The starting design is a 76-residue minibinder that rests mainly two of its three helices against an NAD(P)H-dependent FMN reductase from Hyphomicrobiales.

Target: MTIDIQPAVRLFGLSGSLRRNSYCRSVLEALQAILPPDVRLALHEPRLPLYSEDEDGEASPHEVRRFRASIAASDGVVIVTPEYNHSLPGALKNALDWASRPLGAAALTGKPVVVISVSPAFTGGVRAQSHLHDVLLAIRARIVAGPQIVIGNIAAKISDGRFVDESSLCFALETIGALLKDVGRGAPAAAAASSHVLEEGAV

Starting design: SNEYPSDKYLFDVLKLIRRRLNKLEEYVNAGDKFFASLFAQAVAKLLIIVEKHKGDNQEIKRILREHQRRFRRLTG

This is the structural model for those sequences.
């Protein structure tokens, strides 16, 4: 059977949290649920050994090599960060340290990146987002232009463990759409997608 | 039931669909085919989630049908 259809766009979704049921993961899962079928958002956690230049090279940890390869193979990255102590989490920073190497050839250099911050606090992790932008600038990642996507009061926006905020998902979808246009992917096939939604029973 | 979305969650998704239909209408009226297609597919996926899990809740069914009719008008 011919069911081995490759997605037209591959996105690397990175949670800033190691927690299994994190707010970050719930945002990524909500995006995954609404993106077109030819856009694959793969979810990753920053579960890597602590960065050490002594361990970075031909003998680098297996999970680091997979992490770097997955970013390199992607057309773009979506990072959702919580705010820990006014900044991005140490685990996320550590993952980005690994992704910033090898110098001059890092998988994240030149990569389009969508940045989202989340918090149960009103401010939505805006300080963490500012710090993450500085890190990405140093890596020379390409932050996709658009409004800042800052999700405050996120606990109130979770229903049955699922993120359902109307405005935040709209902003995120628009910014991911800009990424899709930028990487040279056309609009998804509108007629085929529309025909699958209208399940109203037999005529 | 316990392993499926609650009625509260489905009502929250129906609110999200209404907001997305408003954005879809904006993009359709503006002639922006790329974003109209992107938002149409997002609405389509959300409508499928509600259709699959609505059970026998009559108010969820009523709102879902209203959204499906609006979606057809905007995409037809």
């Amino acid at each position: 059977m011919t069911i081995d259809i490759q997605p037209a766009v591959r996105l690397f979704g990175l949670s800033g949290s190691l927690r299994r049921n994190s707010y970050c993961r719930s945002v990524l899962e909500a995006l995954q649920a609404i993106l077109p079928p030819d856009v694959r958002l793969a979810l990753h956690e920053p579960r890597l050994p602590l960065y050490s230049e002594d361990e970075d090279g031909e003998a680098s940890p297996h999970e680091v090599r997979r992490f770097r390869a997955s970013i390199a193979a992607s057309d773009g990255v979506v990072i959702v960060t919580p705010e820990y102590n006014h900044s991005l989490p140490g685990a996320l920073k550590n993952a980005l340290d690994w992704a910033s190497r090898p110098l001059g050839a890092a998988a994240l250099t030149g990569k389009p990146v969508v940045v989202i911050s989340v918090s149960p606090a009103f401010t939505g992790g805006v300080r963490a987002q500012s710090h993450l932008h500085d890190v990405l600038l140093a890596i020379r990642a390409r932050i996709v232009a658009g409004p800042q996507i800052v999700i405050g009061n996120i606990a109130a926006k979770i229903s049955d463990g699922r993120f359902v905020d109307e405005s935040s998902l709209c902003f995120a979808l628009e910014t991911i759409g800009a990424l899709l246009k930028d990487v040279g992917r056309g609009a998804p096939a509108a007629a085929a997608a529309s025909s699958h939604v209208l399940e109203e029973g037999a005529v | 039931s316990n392993e499926y979305p609650s009625d509260k969650y489905l009502f929250d998704v129906l609110k999200l669909i209404r907001r997305r239909l408003n954005k879809l209408e904006e993009y359709v009226n503006a002639g922006d085919k790329f974003f109209a297609s992107l938002f149409a597919q997002a609405v389509a996926k959300l409508l499928i989630i509600v259709e699959k899990h609505k059970g026998d809740n009559q108010e969820i069914k009523r709102i879902l049908r209203e959204h499906q009719r609006r979606f057809r008008r905007l995409t037809g």

Binder helix 1 runs from the target loop around D160 onto the target helix bearing E166, C170 and E174. Binder helix 2 lies across that same helix and target residues A33 to P36. All structures and binding changes here are computational predictions, unconfirmed by measurement. Each trial mutates the parent, the best binder so far.

## Trial 1

What does F35->L do in helix 2?

Prediction: It is predicted to destabilize the complex greatly. F35 lies against target E174 and G177, whereas the mutant has no reliable docked position. Glycine leaves a shallow patch on the target helix, which a flat ring may cover better than leucine.

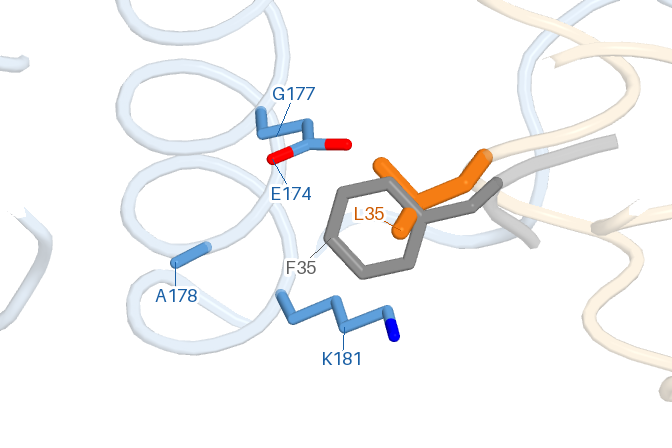
F35->L near target E174 and G177, with the old side chain gray, the new one orange and target residues blue. Dashes in these pictures mark polar contacts in a single prediction; the text follows the consensus of the predictions, so the two can differ.

## Trial 2

How does the neighboring mutation F34->V fare?

Prediction: Strong destabilization is predicted. F34 touches target G177, K181, G186 and A187, and with valine the binder cannot be placed confidently. In this parent, a short, beta-branched residue may cost both reach and helix stability.

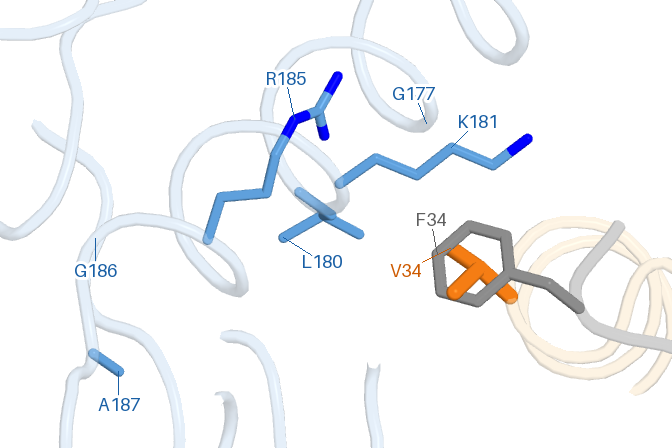
F34->V beside target G177, K181, G186 and A187.

## Trial 3

What follows from shortening a helix 2 amide with Q41->N?

Prediction: This mutation is predicted to stabilize the complex and is carried forward. Q41 rests on target P36 and P188. N41 keeps the first contact and hydrogen-bonds to the backbone of target I34 and L35. The shorter amide appears better placed for that backbone, outweighing binder K45's lost hydrogen bond to target A33.

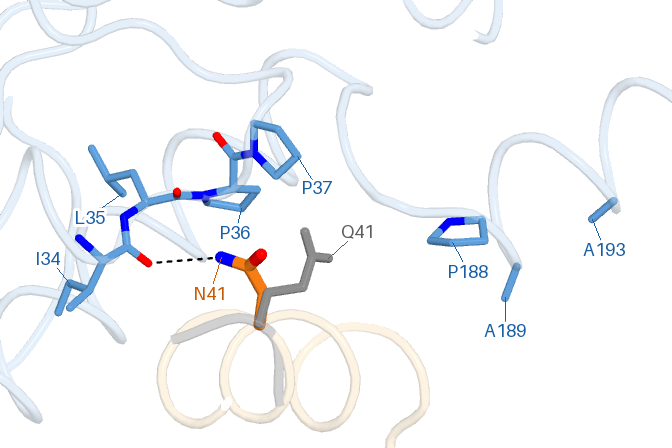
Q41->N with target I34, L35, P36 and P188.

## Trial 4

What if D12->K reverses a charge in helix 1?

Prediction: The reversal is predicted to destabilize the complex. D12 hydrogen-bonds to target S159 and touches target V164. Lysine touches both without the bond, and binder L16 loses contact with target V164. These losses plausibly account for the decline.

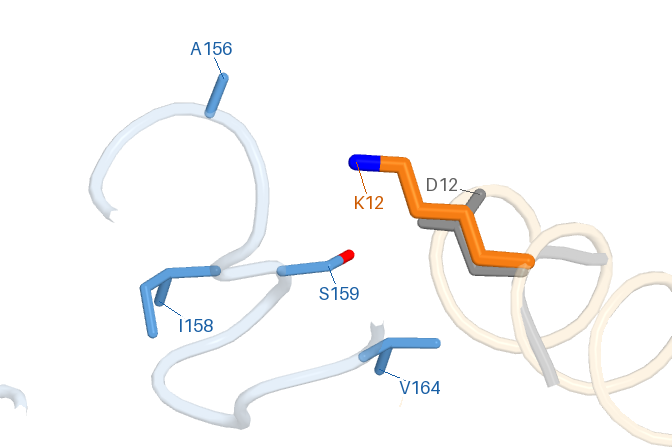
D12->K near target S159 and V164.

## Trial 5

How does the complex respond to F35->M?

Prediction: Methionine is predicted to destabilize it. The side chain retains contact with target E174 and G177 and adds target K181, but the binder shifts. Despite gains such as a salt bridge from binder R20 to target E166, binder S6 loses its hydrogen bonds to target D160, and binder Y9 leaves target S159. The rigid ring may help seat the whole binder.

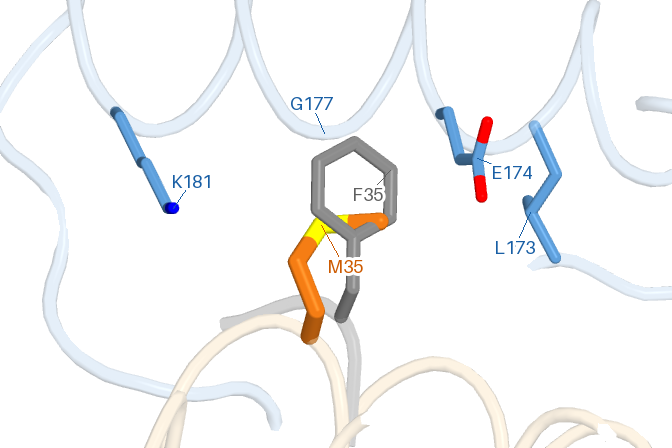
F35->M near target E174, G177 and K181, with the old binder laid onto the new pose.

## Trial 6

What happens when Y9->F removes a hydroxyl from helix 1?

Prediction: The change is predicted to destabilize the complex severely. Y9 nestles against target S159, D160, R162 and V164, while the mutant lacks a dependable pose. The hydroxyl may suit this polar loop, although no specific hydrogen bond explains so large an effect.

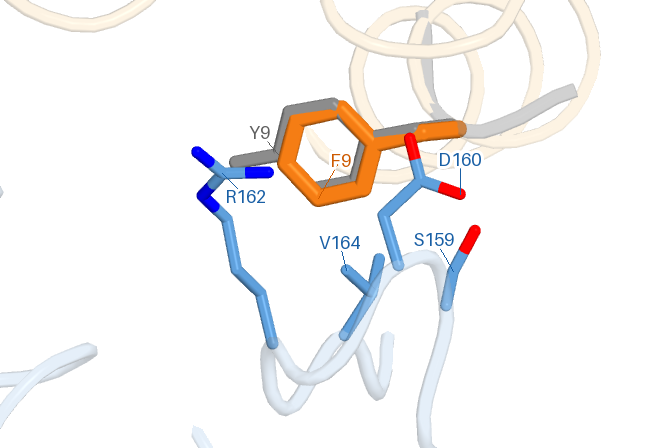
Y9->F laid onto the parent's pose, beside target S159, D160, R162 and V164.

## Trial 7

What does S6->D do in the binder's opening loop?

Prediction: A large destabilization is expected. S6 hydrogen-bonds to target D160 through both backbone and side chain. Aspartate leaves the docking uncertain, perhaps because it brings two negative charges together.

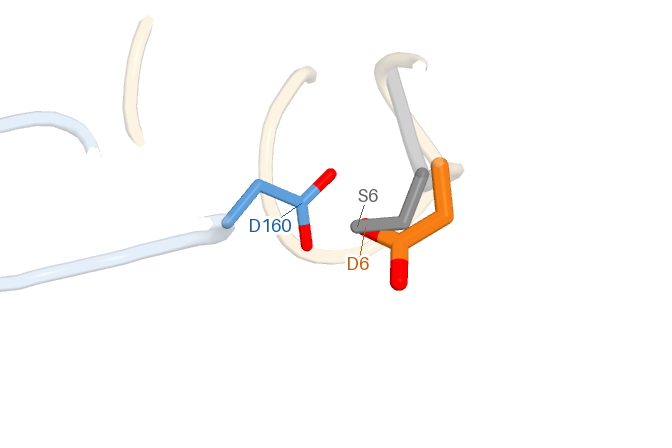
S6->D laid onto the parent's pose, next to target D160.

## Trial 8

How does F39->L in helix 2 compare with the parent?

Prediction: It is predicted to destabilize the complex sharply. F39 spans target C170, L173 and E174, and no convincing arrangement emerges with leucine. Hydrophobicity alone seems insufficient, and the ring's breadth may be needed to bridge adjacent helical turns.

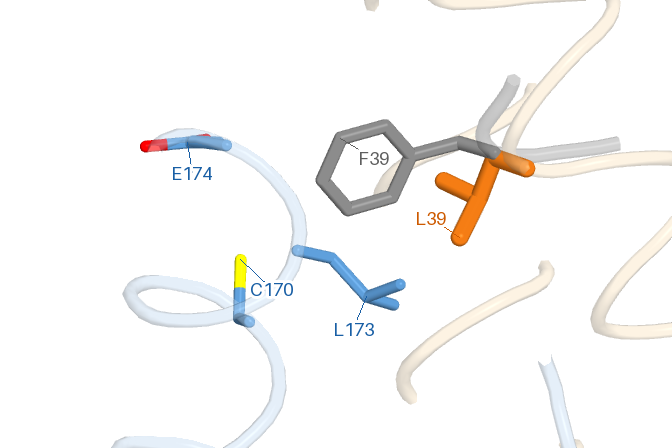
F39->L against target C170, L173 and E174.

## Trial 9

What is the effect of K15->L in helix 1?

Prediction: Leucine is predicted to destabilize the complex. K15 only grazes target E166, and L15 makes no lasting target contact. Binder F35 and N41 gain contacts with target K181 and A190, respectively, so packing does not explain the result. Lost attraction to the nearby glutamate might.

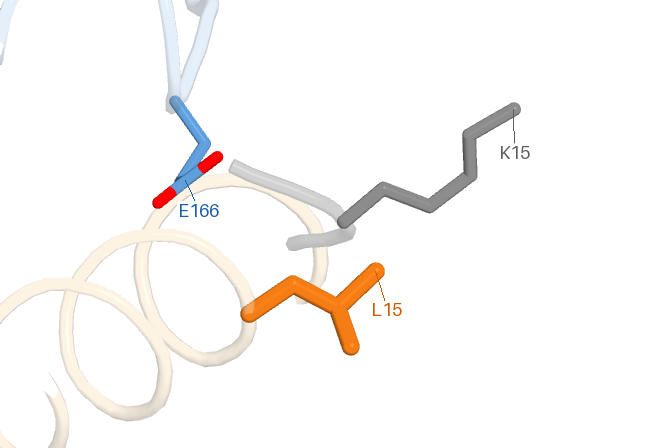
K15->L beside target E166.

## Trial 10

What does F34->L bring?

Prediction: The complex is predicted to be greatly destabilized. In this parent F34 covers target G177, L180, K181, G186 and A187, but the mutant's placement is unresolved. Leucine favors helices, so valine's poor helix propensity is unlikely to explain the sensitivity here by itself.

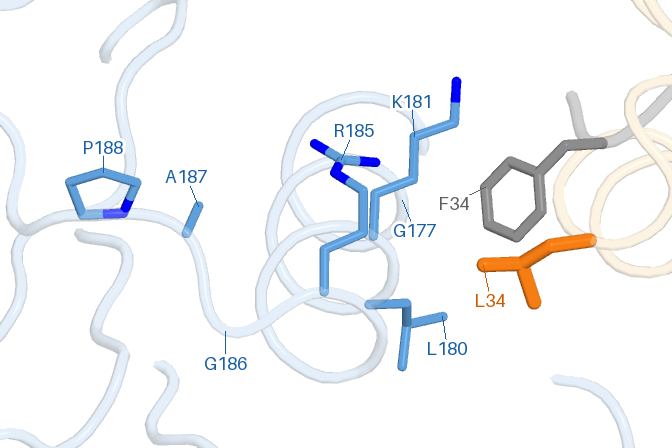
F34->L near target G177, L180, K181 and A187.

## Trial 11

What if Y9->D trades the ring for an acid?

Prediction: This is predicted to destabilize the complex heavily. Tyrosine's contacts with target S159, D160, R162 and V164 give way to an uncertain pose. Together with Y9->F, this suggests that the loop favors a ring and a polar tip combined.

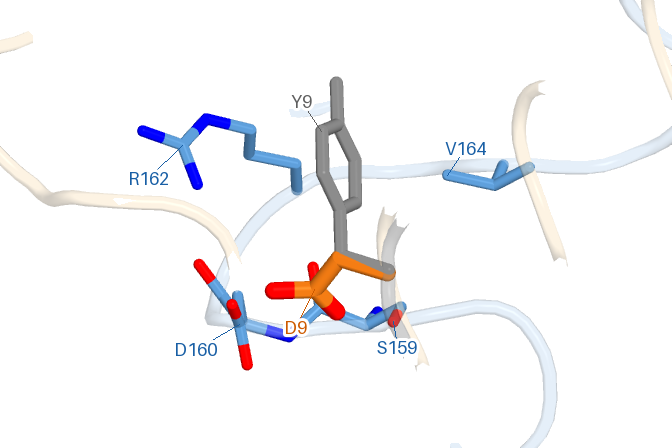
Y9->D laid onto the parent's pose, with target S159, D160, R162 and V164.

## Trial 12

How does R20->L in helix 1 fare?

Prediction: It is predicted to stabilize the complex greatly, and joins Q41->N in the parent. R20 hydrogen-bonds to the backbone of target E166 and touches target L169 and C170, while L20 touches only the cysteine. Binder K15, R19 and A42 gain contacts with target E166, C170 and I34, respectively. Meanwhile binder Y9 leaves target D160, and target I34 loses its hydrogen bond with binder N41 and its contact with binder K45. Leucine may avoid the cost of burying a charge on a nonpolar patch, while letting its neighbors settle closer.

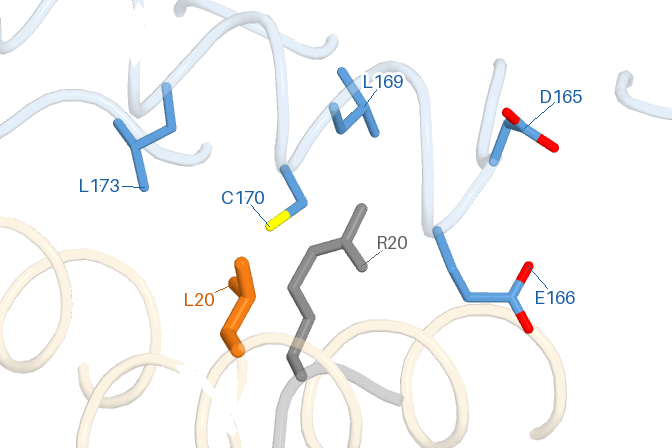
R20->L among target E166, L169, C170 and L173.

## Trial 13

What does F34->Q do in this parent?

Prediction: Stability is predicted to stay about the same. F34 contacts target G177, L180 and K181, and glutamine keeps only the last. Binder K15 also leaves target E166, and binder K45 loses a hydrogen bond to the backbone of target Q32. The ring therefore seems dispensable here. Glutamine may suit the site better than valine or leucine, or L20 may make the binder more tolerant, but these trials cannot separate the two. The parent keeps F34.

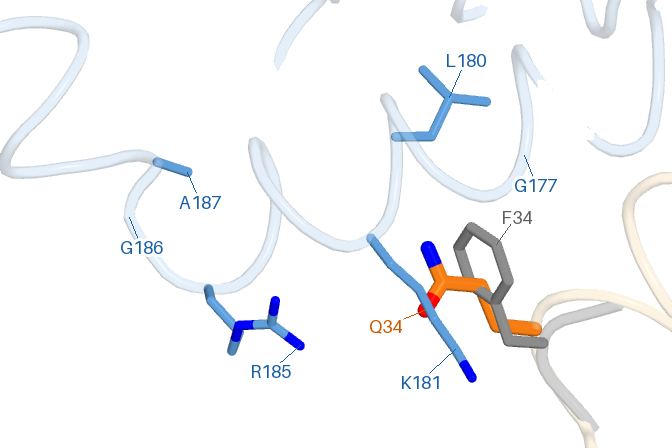
F34->Q near target G177, L180 and K181.

## Trial 14

What comes of S1->Y at the binder's N-terminus?

Prediction: It is predicted to leave stability essentially unchanged, and is not kept. Serine brushes target R162, whereas tyrosine lies against it, and binder K45 regains contact with target I34. Packing from a presumably mobile chain end may be worth little.

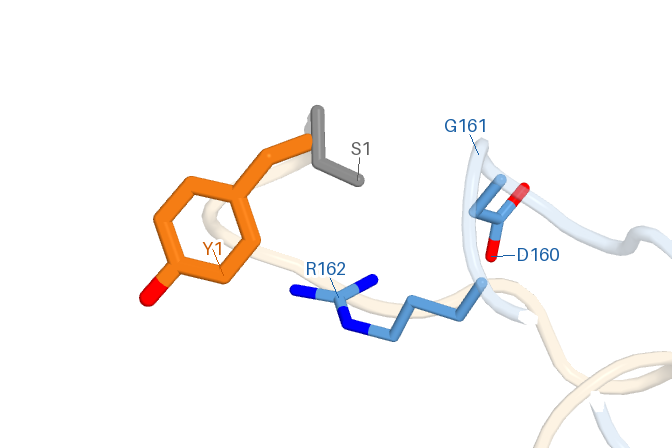
S1->Y beside target D160, G161 and R162.

## Trial 15

How does P5->V affect the complex?

Prediction: Neither stabilization nor destabilization is predicted, so the parent stands. Both loop residues merely skim target D160 and R162, probably too lightly to matter. Binder K45 again picks up target I34 without evident benefit.

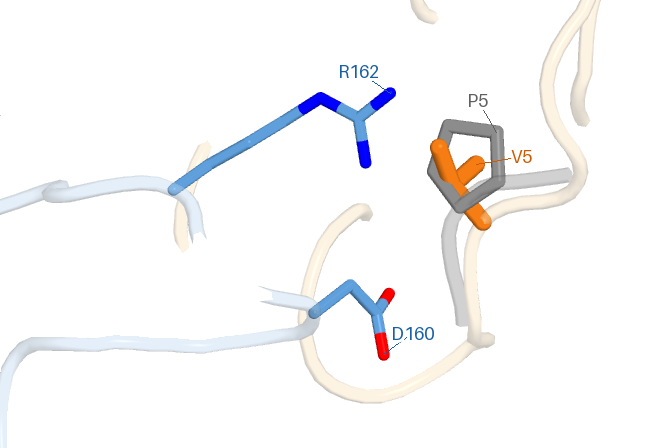
P5->V near target D160 and R162.

## The resulting design

The best design carries Q41->N and R20->L. Its interface is modelled with confidence, and its complex is predicted to be far more stable than the starting one.

Final design: SNEYPSDKYLFDVLKLIRRLLNKLEEYVNAGDKFFASLFANAVAKLLIIVEKHKGDNQEIKRILREHQRRFRRLTG

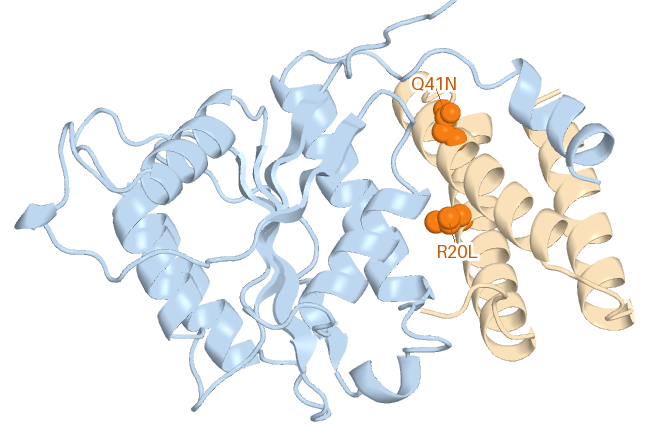
The final complex, with the target pale blue, the binder pale orange and side chains that differ from the start as orange spheres.

Along the target helix, the predictions favor leucine at binder position 20, against target C170, and phenylalanines at binder positions 35 and 39. Beside target P36 they favor the short amide of binder N41. At the loop around target D160 they favor a small hydrogen-bonding serine at binder position 6, tyrosine at 9 and aspartate over lysine at 12. Near target E166, they prefer lysine to leucine at binder position 15.

In the binder, the predictions disfavor an acid at position 6, loss of either ring or hydroxyl at 9, and the aliphatic replacements tried at 34, 35 and 39. Position 34 accepts glutamine in the L20 parent, and the mutations tried at peripheral positions 1 and 5 offer no predicted gain.